The starting design was a 116-residue nanobody (VHH) directed at the bacterial sulfur carrier protein ThiS.

Target sequence: MRIKVNGEEREILSPLSLQEYLDSLGLSERRVVVEYNGEILSKEAWPNTTLKDGDRLEIVHFVGGG

Starting nanobody: EVQLQASGGGLVQAGGSLRLSCAASRSGGKLILMGWYRQAPGKQRELVASIDIYGDAEYPDSVKGRFAISRDNAENTVYLQMNSLKPEDTAVYYCNTMTMSGREFWGQGTQVTVSS

A model of the two together, with the target as the first chain:
Amino acid sequence: MRIKVNGEEREILSPLSLQEYLDSLGLSERRVVVEYNGEILSKEAWPNTTLKDGDRLEIVHFVGGG
Amino acid sequence: EVQLQASGGGLVQAGGSLRLSCAASRSGGKLILMGWYRQAPGKQRELVASIDIYGDAEYPDSVKGRFAISRDNAENTVYLQMNSLKPEDTAVYYCNTMTMSGREFWGQGTQVTVSS
């Protein structure tokens, strides 16, 4: 399946939840905001949102303060 | 383009309180993170508080329990309630925000001076 992430097309070979996708990018332990098909999703929705062909994600992560 | 206007700084005695405000003007998009940083002379700028669009706040240990950040989405305004102020809190306080594009915007800063 193909999705668009931050304006770029990405190929995903198997069905993933949004949480699993973020895990695969190393973003699970980072502070991020996710907009899924135009809607900012609560963090509780991430494990229960299965990515499908044509989905659009915008992912913004915050650089830690320090 | 987001413009930020910070206010509420001033001179206060140790143990006192101040409330800072920062209003975002001309907001064309969602402000996904709003925060406050401070810089004392001769020191690096440090995070004081941040609050994201999910409502989650972060504080360093130096201010935890004394400072509280909040935001008013209707006015695109972030607030910092500073209690139990110490001379070490003396600094210029800057607000900032981040949009969904990842761009950050910064206010001009407001001076906070805590006398002993």

All structures and effects on binding were predicted computationally, and none was measured. Residues are numbered sequentially along each chain, not by an antibody scheme.

All three CDRs met the target. Binder I32 and L33 (CDR1), I53 and Y54 (CDR2), and M98 and M100 (CDR3) covered a hydrophobic surface formed by target V33, I40, V60 and F62. Beside it, binder D52 and E58 formed salt bridges with target R31, and binder D56 paired with target K43. Each round was built on and compared with the best design so far, called the incumbent.

## Round 1: S50->Y + I53->Y

In CDR2, S50 had hydrogen-bonded to target R31, and I53 had rested against target V33 and I40. With tyrosine at both positions, predicted affinity was about the same, and the starting design remained the incumbent. Y50 lay against target R31, F62 and G64, whereas Y53 kept only I40, and some neighbouring contacts disappeared. Gains and losses may have cancelled.

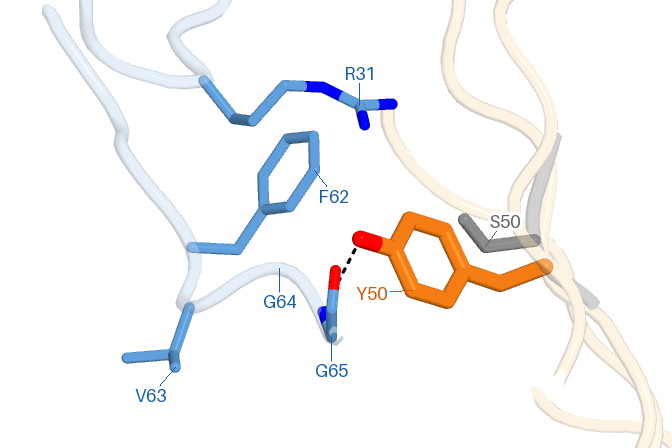
The S50->Y swap, with the old side chain in gray, the new one in orange, and target residues including R31, F62 and G64 in blue. In every panel, a dashed line is a polar contact in that particular model; some don't hold up in repeat predictions, and the text doesn't count them.

## Round 2: L33->I

L33 in CDR1 had touched target F62. Its isomer was predicted to leave binding essentially unchanged and was not kept. I33 also touched F62, suggesting that either branching pattern could supply this hydrophobic contact.

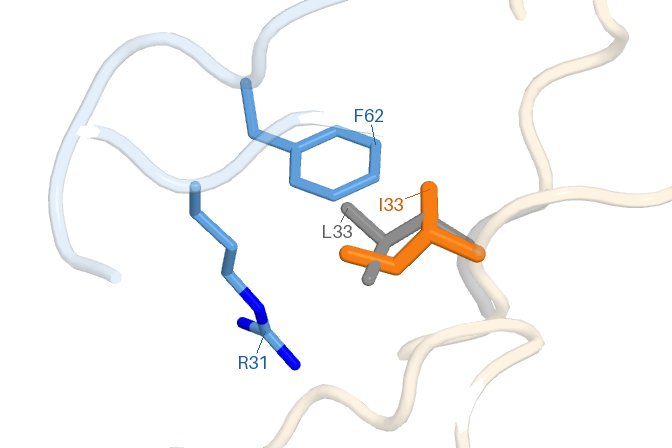
L33->I beside target R31 and F62.

## Round 3: I53->D + Y54->R

Both CDR2 residues had contacted target V33 and I40. Y54 had also reached target S42 and K43 and hydrogen-bonded to the backbone of V34 and L41. Predicted affinity decreased sharply, and the pair was discarded. The variant could not be placed reliably on the target. Burying charges against a hydrophobic surface was probably costly, although the two effects were not separated.

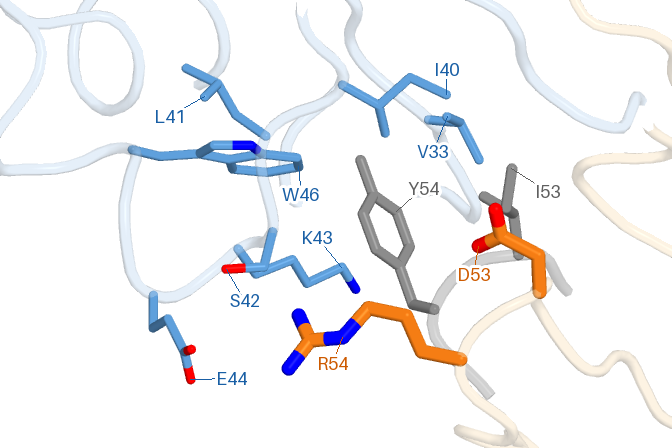
I53->D + Y54->R near target V33, I40 and K43.

## Round 4: I32->L

I32 in CDR1 had nestled among target V33, V60 and F62. Leucine was predicted to weaken binding, so isoleucine stayed. No dependable binding geometry emerged. Because the two side chains share size and hydrophobic character, shape probably mattered here.

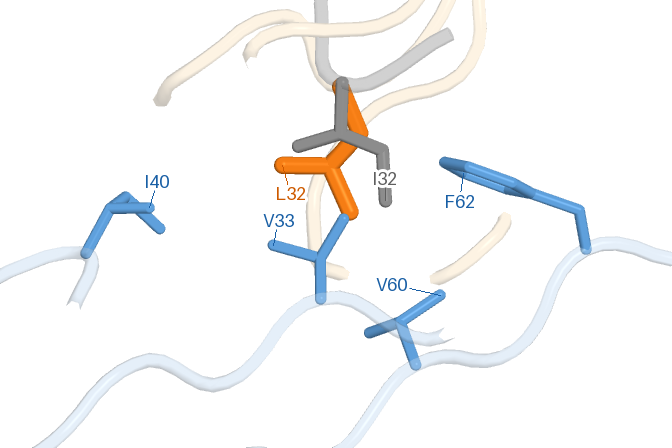
I32->L with target V33, I40, V60 and F62.

## Round 5: Y54->W

This swap enlarged the CDR2 ring that had lain against target V33, I40, S42 and K43 and bonded to the nearby backbone. Predicted affinity decreased, and the incumbent stood. The modelled complex was uncertain, but tryptophan is bulkier and lacks tyrosine's hydroxyl, so it may have been unable to reproduce the fit and hydrogen bonds.

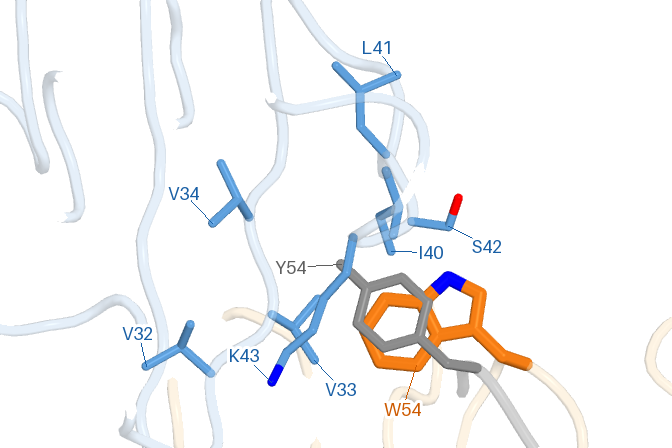
Y54->W among target V33, V34, I40, L41 and K43.

## Round 6: L33->I + D52->E

Binder L33 and D52 had both touched target F62, and D52 had also formed a salt bridge with target R31. Together the swaps were predicted to weaken binding and were dropped. Their new contacts could not be assigned. Since L33->I alone had been neutral, the likelier cause was glutamate, whose extra methylene may have misplaced the charge.

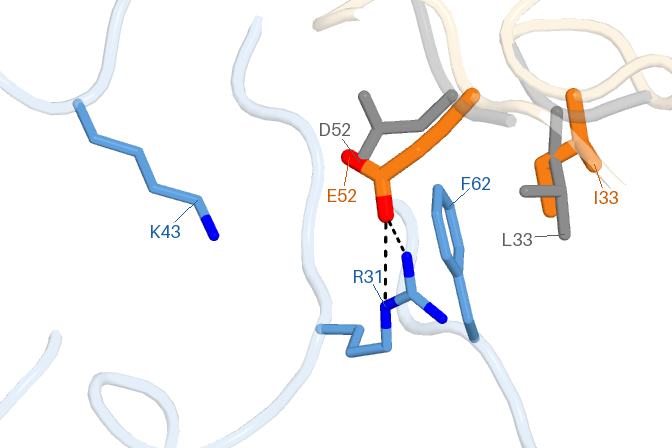
L33->I + D52->E with target R31, K43 and F62.

## Round 7: M100->F

M100 in CDR3 had stretched across target strand residues V33, E35, E58 and V60. With phenylalanine, predicted affinity decreased, and methionine was retained. The variant's placement was unreliable. A rigid ring may have followed this surface less well than a flexible chain.

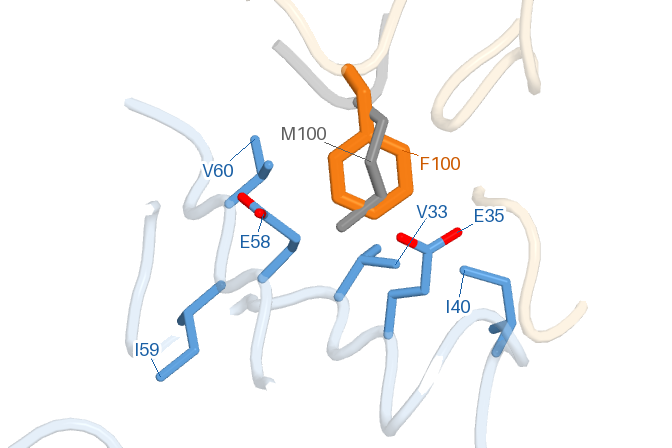
M100->F over target V33, E35, E58 and V60.

## Round 8: E58->W

The binder's E58, in CDR2, had leaned on target R31 and formed a salt bridge with it. Tryptophan was predicted to strengthen binding, and this variant became the incumbent. W58 lay against G65 in the target's C-terminal tail. Binder D52 lost its packing against target R31 and F62 but kept its salt bridge. Glycine leaves the backbone accessible to a flat ring, which may have been worth more than a second acidic partner for R31.

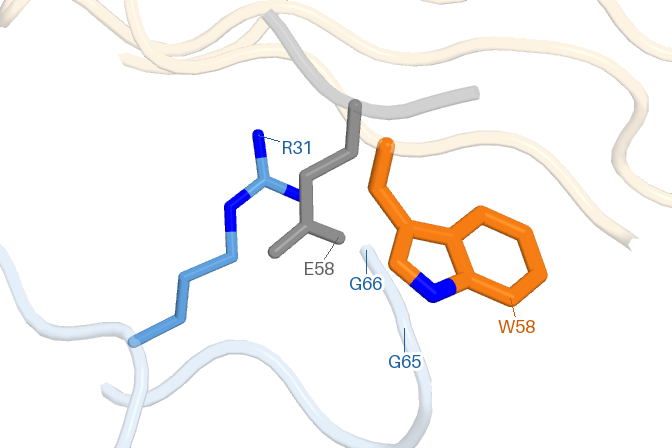
E58->W with target R31, G65 and G66.

## Round 9: L33->S + Y54->L

In the new incumbent, L33 touched target F62, while Y54 held its earlier contacts and also reached target W46. A large decrease in predicted affinity followed these swaps, and neither was kept. No trustworthy complex was obtained. Serine offered less hydrophobic surface and leucine had no ring or hydroxyl, so either could have contributed.

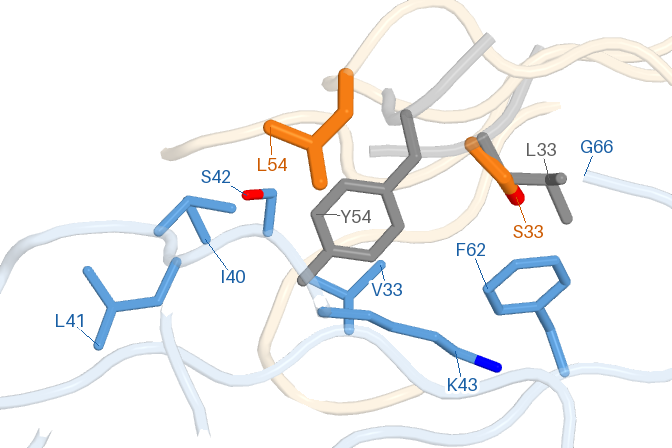
L33->S + Y54->L near target V33, I40, K43 and F62.

## Round 10: M100->F

This swap recurred with W58 in place, where binder M100 touched target V33, E35, I40, E58 and V60. It was again predicted to weaken binding and was set aside. This time contacts could be read: F100 retained all those partners except I40, and binder Y54 lost target S42. The ring apparently occupied the same site with a poorer fit.

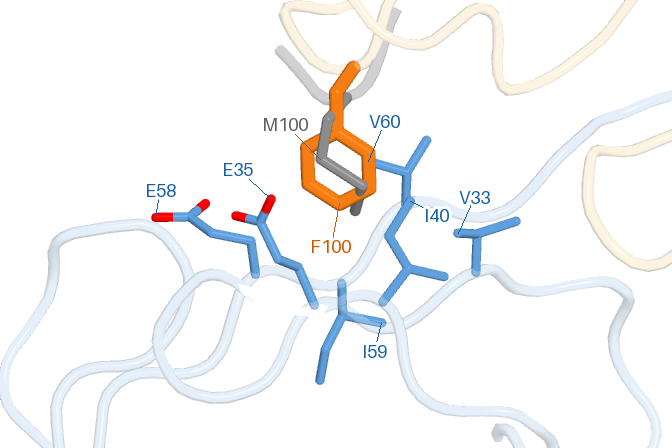
M100->F with target V33, E35, I40, E58 and V60.

## Round 11: I53->L + D56->A

In CDR2, I53 had covered target V33 and I40, while D56 had paired with target K43 and hydrogen-bonded through its own backbone to target R31. The swaps were predicted to weaken binding greatly, leaving the incumbent in place. The binding mode was uncertain. Alanine could not form the salt bridge, but altered packing at position 53 may also have mattered.

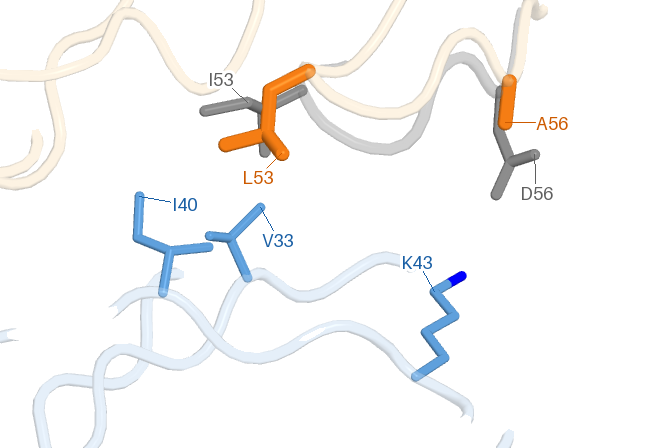
I53->L + D56->A laid onto the earlier design's pose, with target V33, I40 and K43.

## Round 12: Y54->V

Binder Y54 had spanned target V33, I40, S42, K43 and W46 and bonded to the backbone of V34 and L41. Predicted affinity decreased steeply with valine, and tyrosine stayed. The variant had no reliable pose. A short aliphatic side chain presumably offered neither the reach nor the hydrogen bonding, consistent with the milder predicted loss for tryptophan.

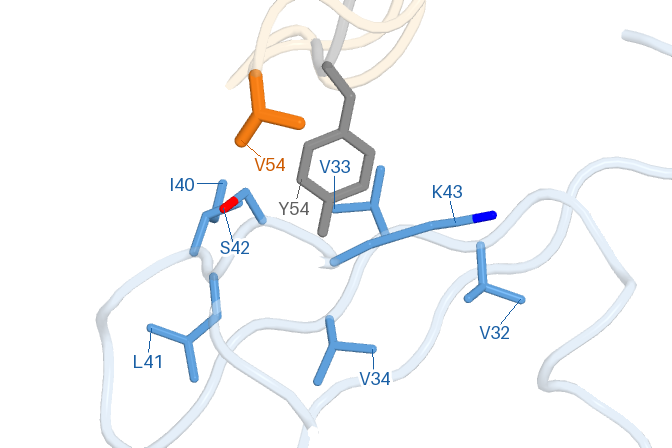
Y54->V among target V33, V34, I40, L41 and K43.

## Round 13: I53->M

Here I53, the CDR2 neighbour of target V33 and I40, was changed alone. Methionine was predicted to weaken binding severely and was rejected. Its contacts could not be established. Hydrophobicity alone seemed insufficient, yet tyrosine had been tolerated here alongside S50->Y, a difference the contacts did not explain.

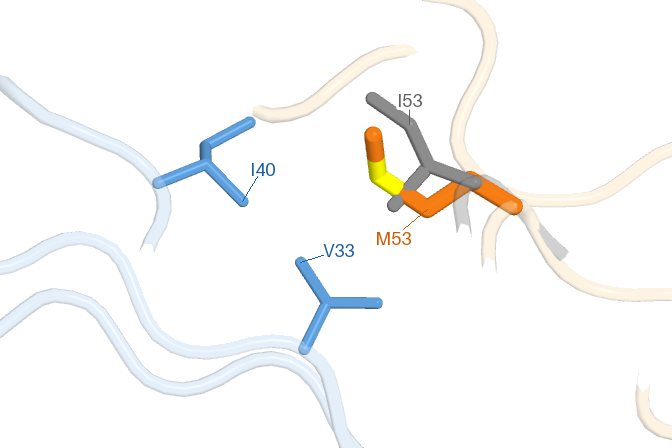
I53->M beside target V33 and I40.

## Round 14: I32->D + D52->T

Binder I32 had sat against target V33, V60 and F62, and binder D52 had supplied the remaining salt bridge to target R31. Predicted affinity decreased greatly, and the incumbent was unchanged. No credible arrangement was found. A charge on the hydrophobic patch and removal of the ion pair were both plausible causes.

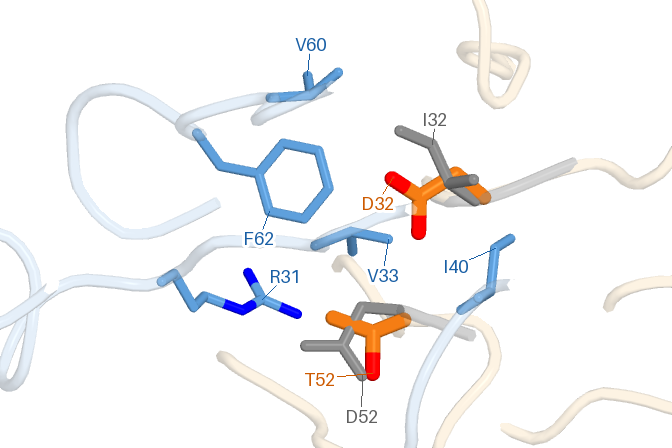
I32->D + D52->T laid onto the earlier design's pose, with target R31, V33, V60 and F62.

## Round 15: K30->Y

K30 in CDR1 had rested on target I40. Predicted affinity increased with tyrosine, which joined W58 in the incumbent. Y30 kept the I40 contact and added a hydrogen bond to that residue's backbone. Binder Y54 meanwhile lost its contact with target S42 and its bond to L41. A ring able to both pack and hydrogen-bond probably suited this target loop better than a flexible lysine.

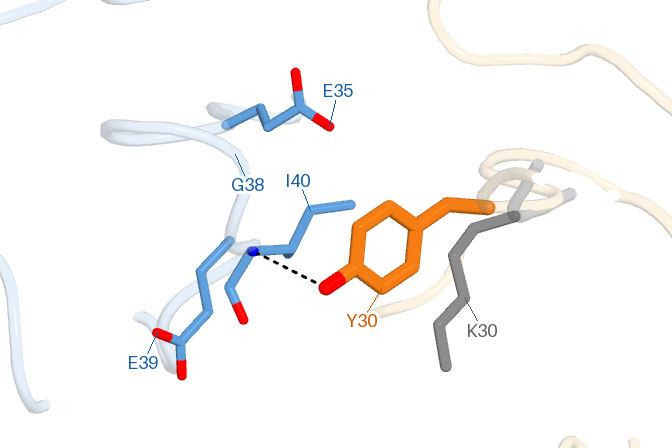
K30->Y with target E35, G38, E39 and I40.

## Round 16: I51->V + M98->R

I51 in CDR2 had only grazed target R31, while M98 in CDR3 had lain against target F62. The pair was predicted to strengthen binding, and both swaps were carried forward. V51 remained marginal to R31, R98 just brushed target F62 and G66, and binder W58 gained contact with target G64. Arginine might have been attracted to the target's terminal carboxylate, but no salt bridge was seen. These sparse contacts did not explain the gain, and neither swap could be credited alone.

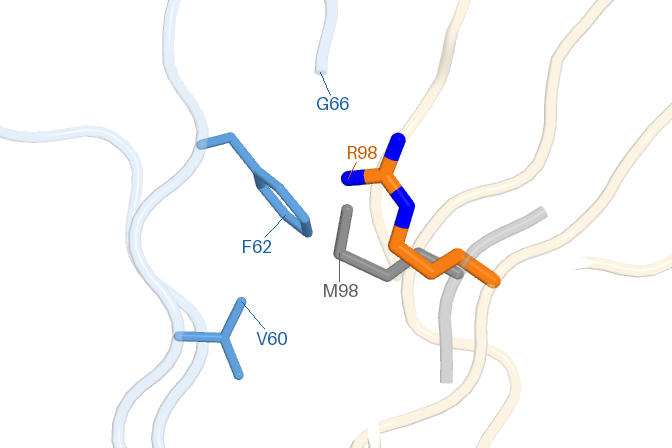
M98->R near target V60, F62 and G66.

## The resulting design and the target's preferences

The best design carried K30->Y + I51->V + E58->W + M98->R. Its predicted affinity was far higher than that of the start, and its interface was modelled with confidence.

Final nanobody: EVQLQASGGGLVQAGGSLRLSCAASRSGGYLILMGWYRQAPGKQRELVASVDIYGDAWYPDSVKGRFAISRDNAENTVYLQMNSLKPEDTAVYYCNTRTMSGREFWGQGTQVTVSS

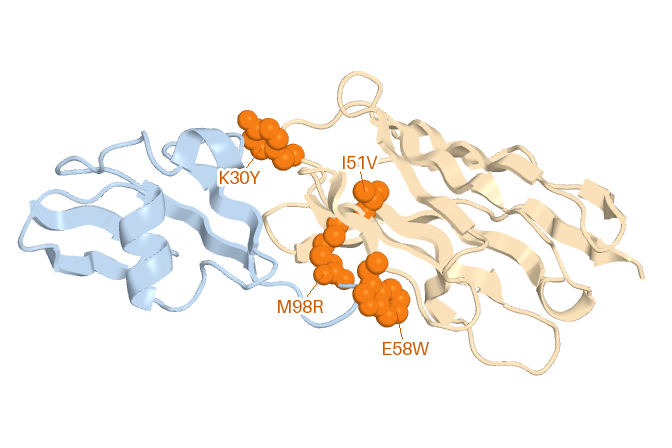
The final complex, with the target in pale blue, the binder in pale orange, and side chains that differ from the start as orange spheres.

The predictions favored a closely fitted hydrophobic core over target V33, I40, V60 and F62. On the binder, this meant isoleucine at 32 and 53, leucine or isoleucine at 33, and flexible methionine at 100. Position 54 favored tyrosine, which combined broad packing with a hydrogen bond to the backbone of target V34. Beside the core, aspartates at 52 and 56 paired with target R31 and K43, although both were changed only in double swaps.

The predicted gains came around this core, from tyrosine at 30 against target E39 and I40, tryptophan at 58 against target G64 and G65, and V51 with R98 as a pair. In the final model, binder L33, S50 and framework L47 also engaged the target's glycine tail. The predictions argued against putting charges in the core, shrinking or enlarging Y54, or assuming that conservative swaps such as I32->L, I53->M and M100->F would be harmless.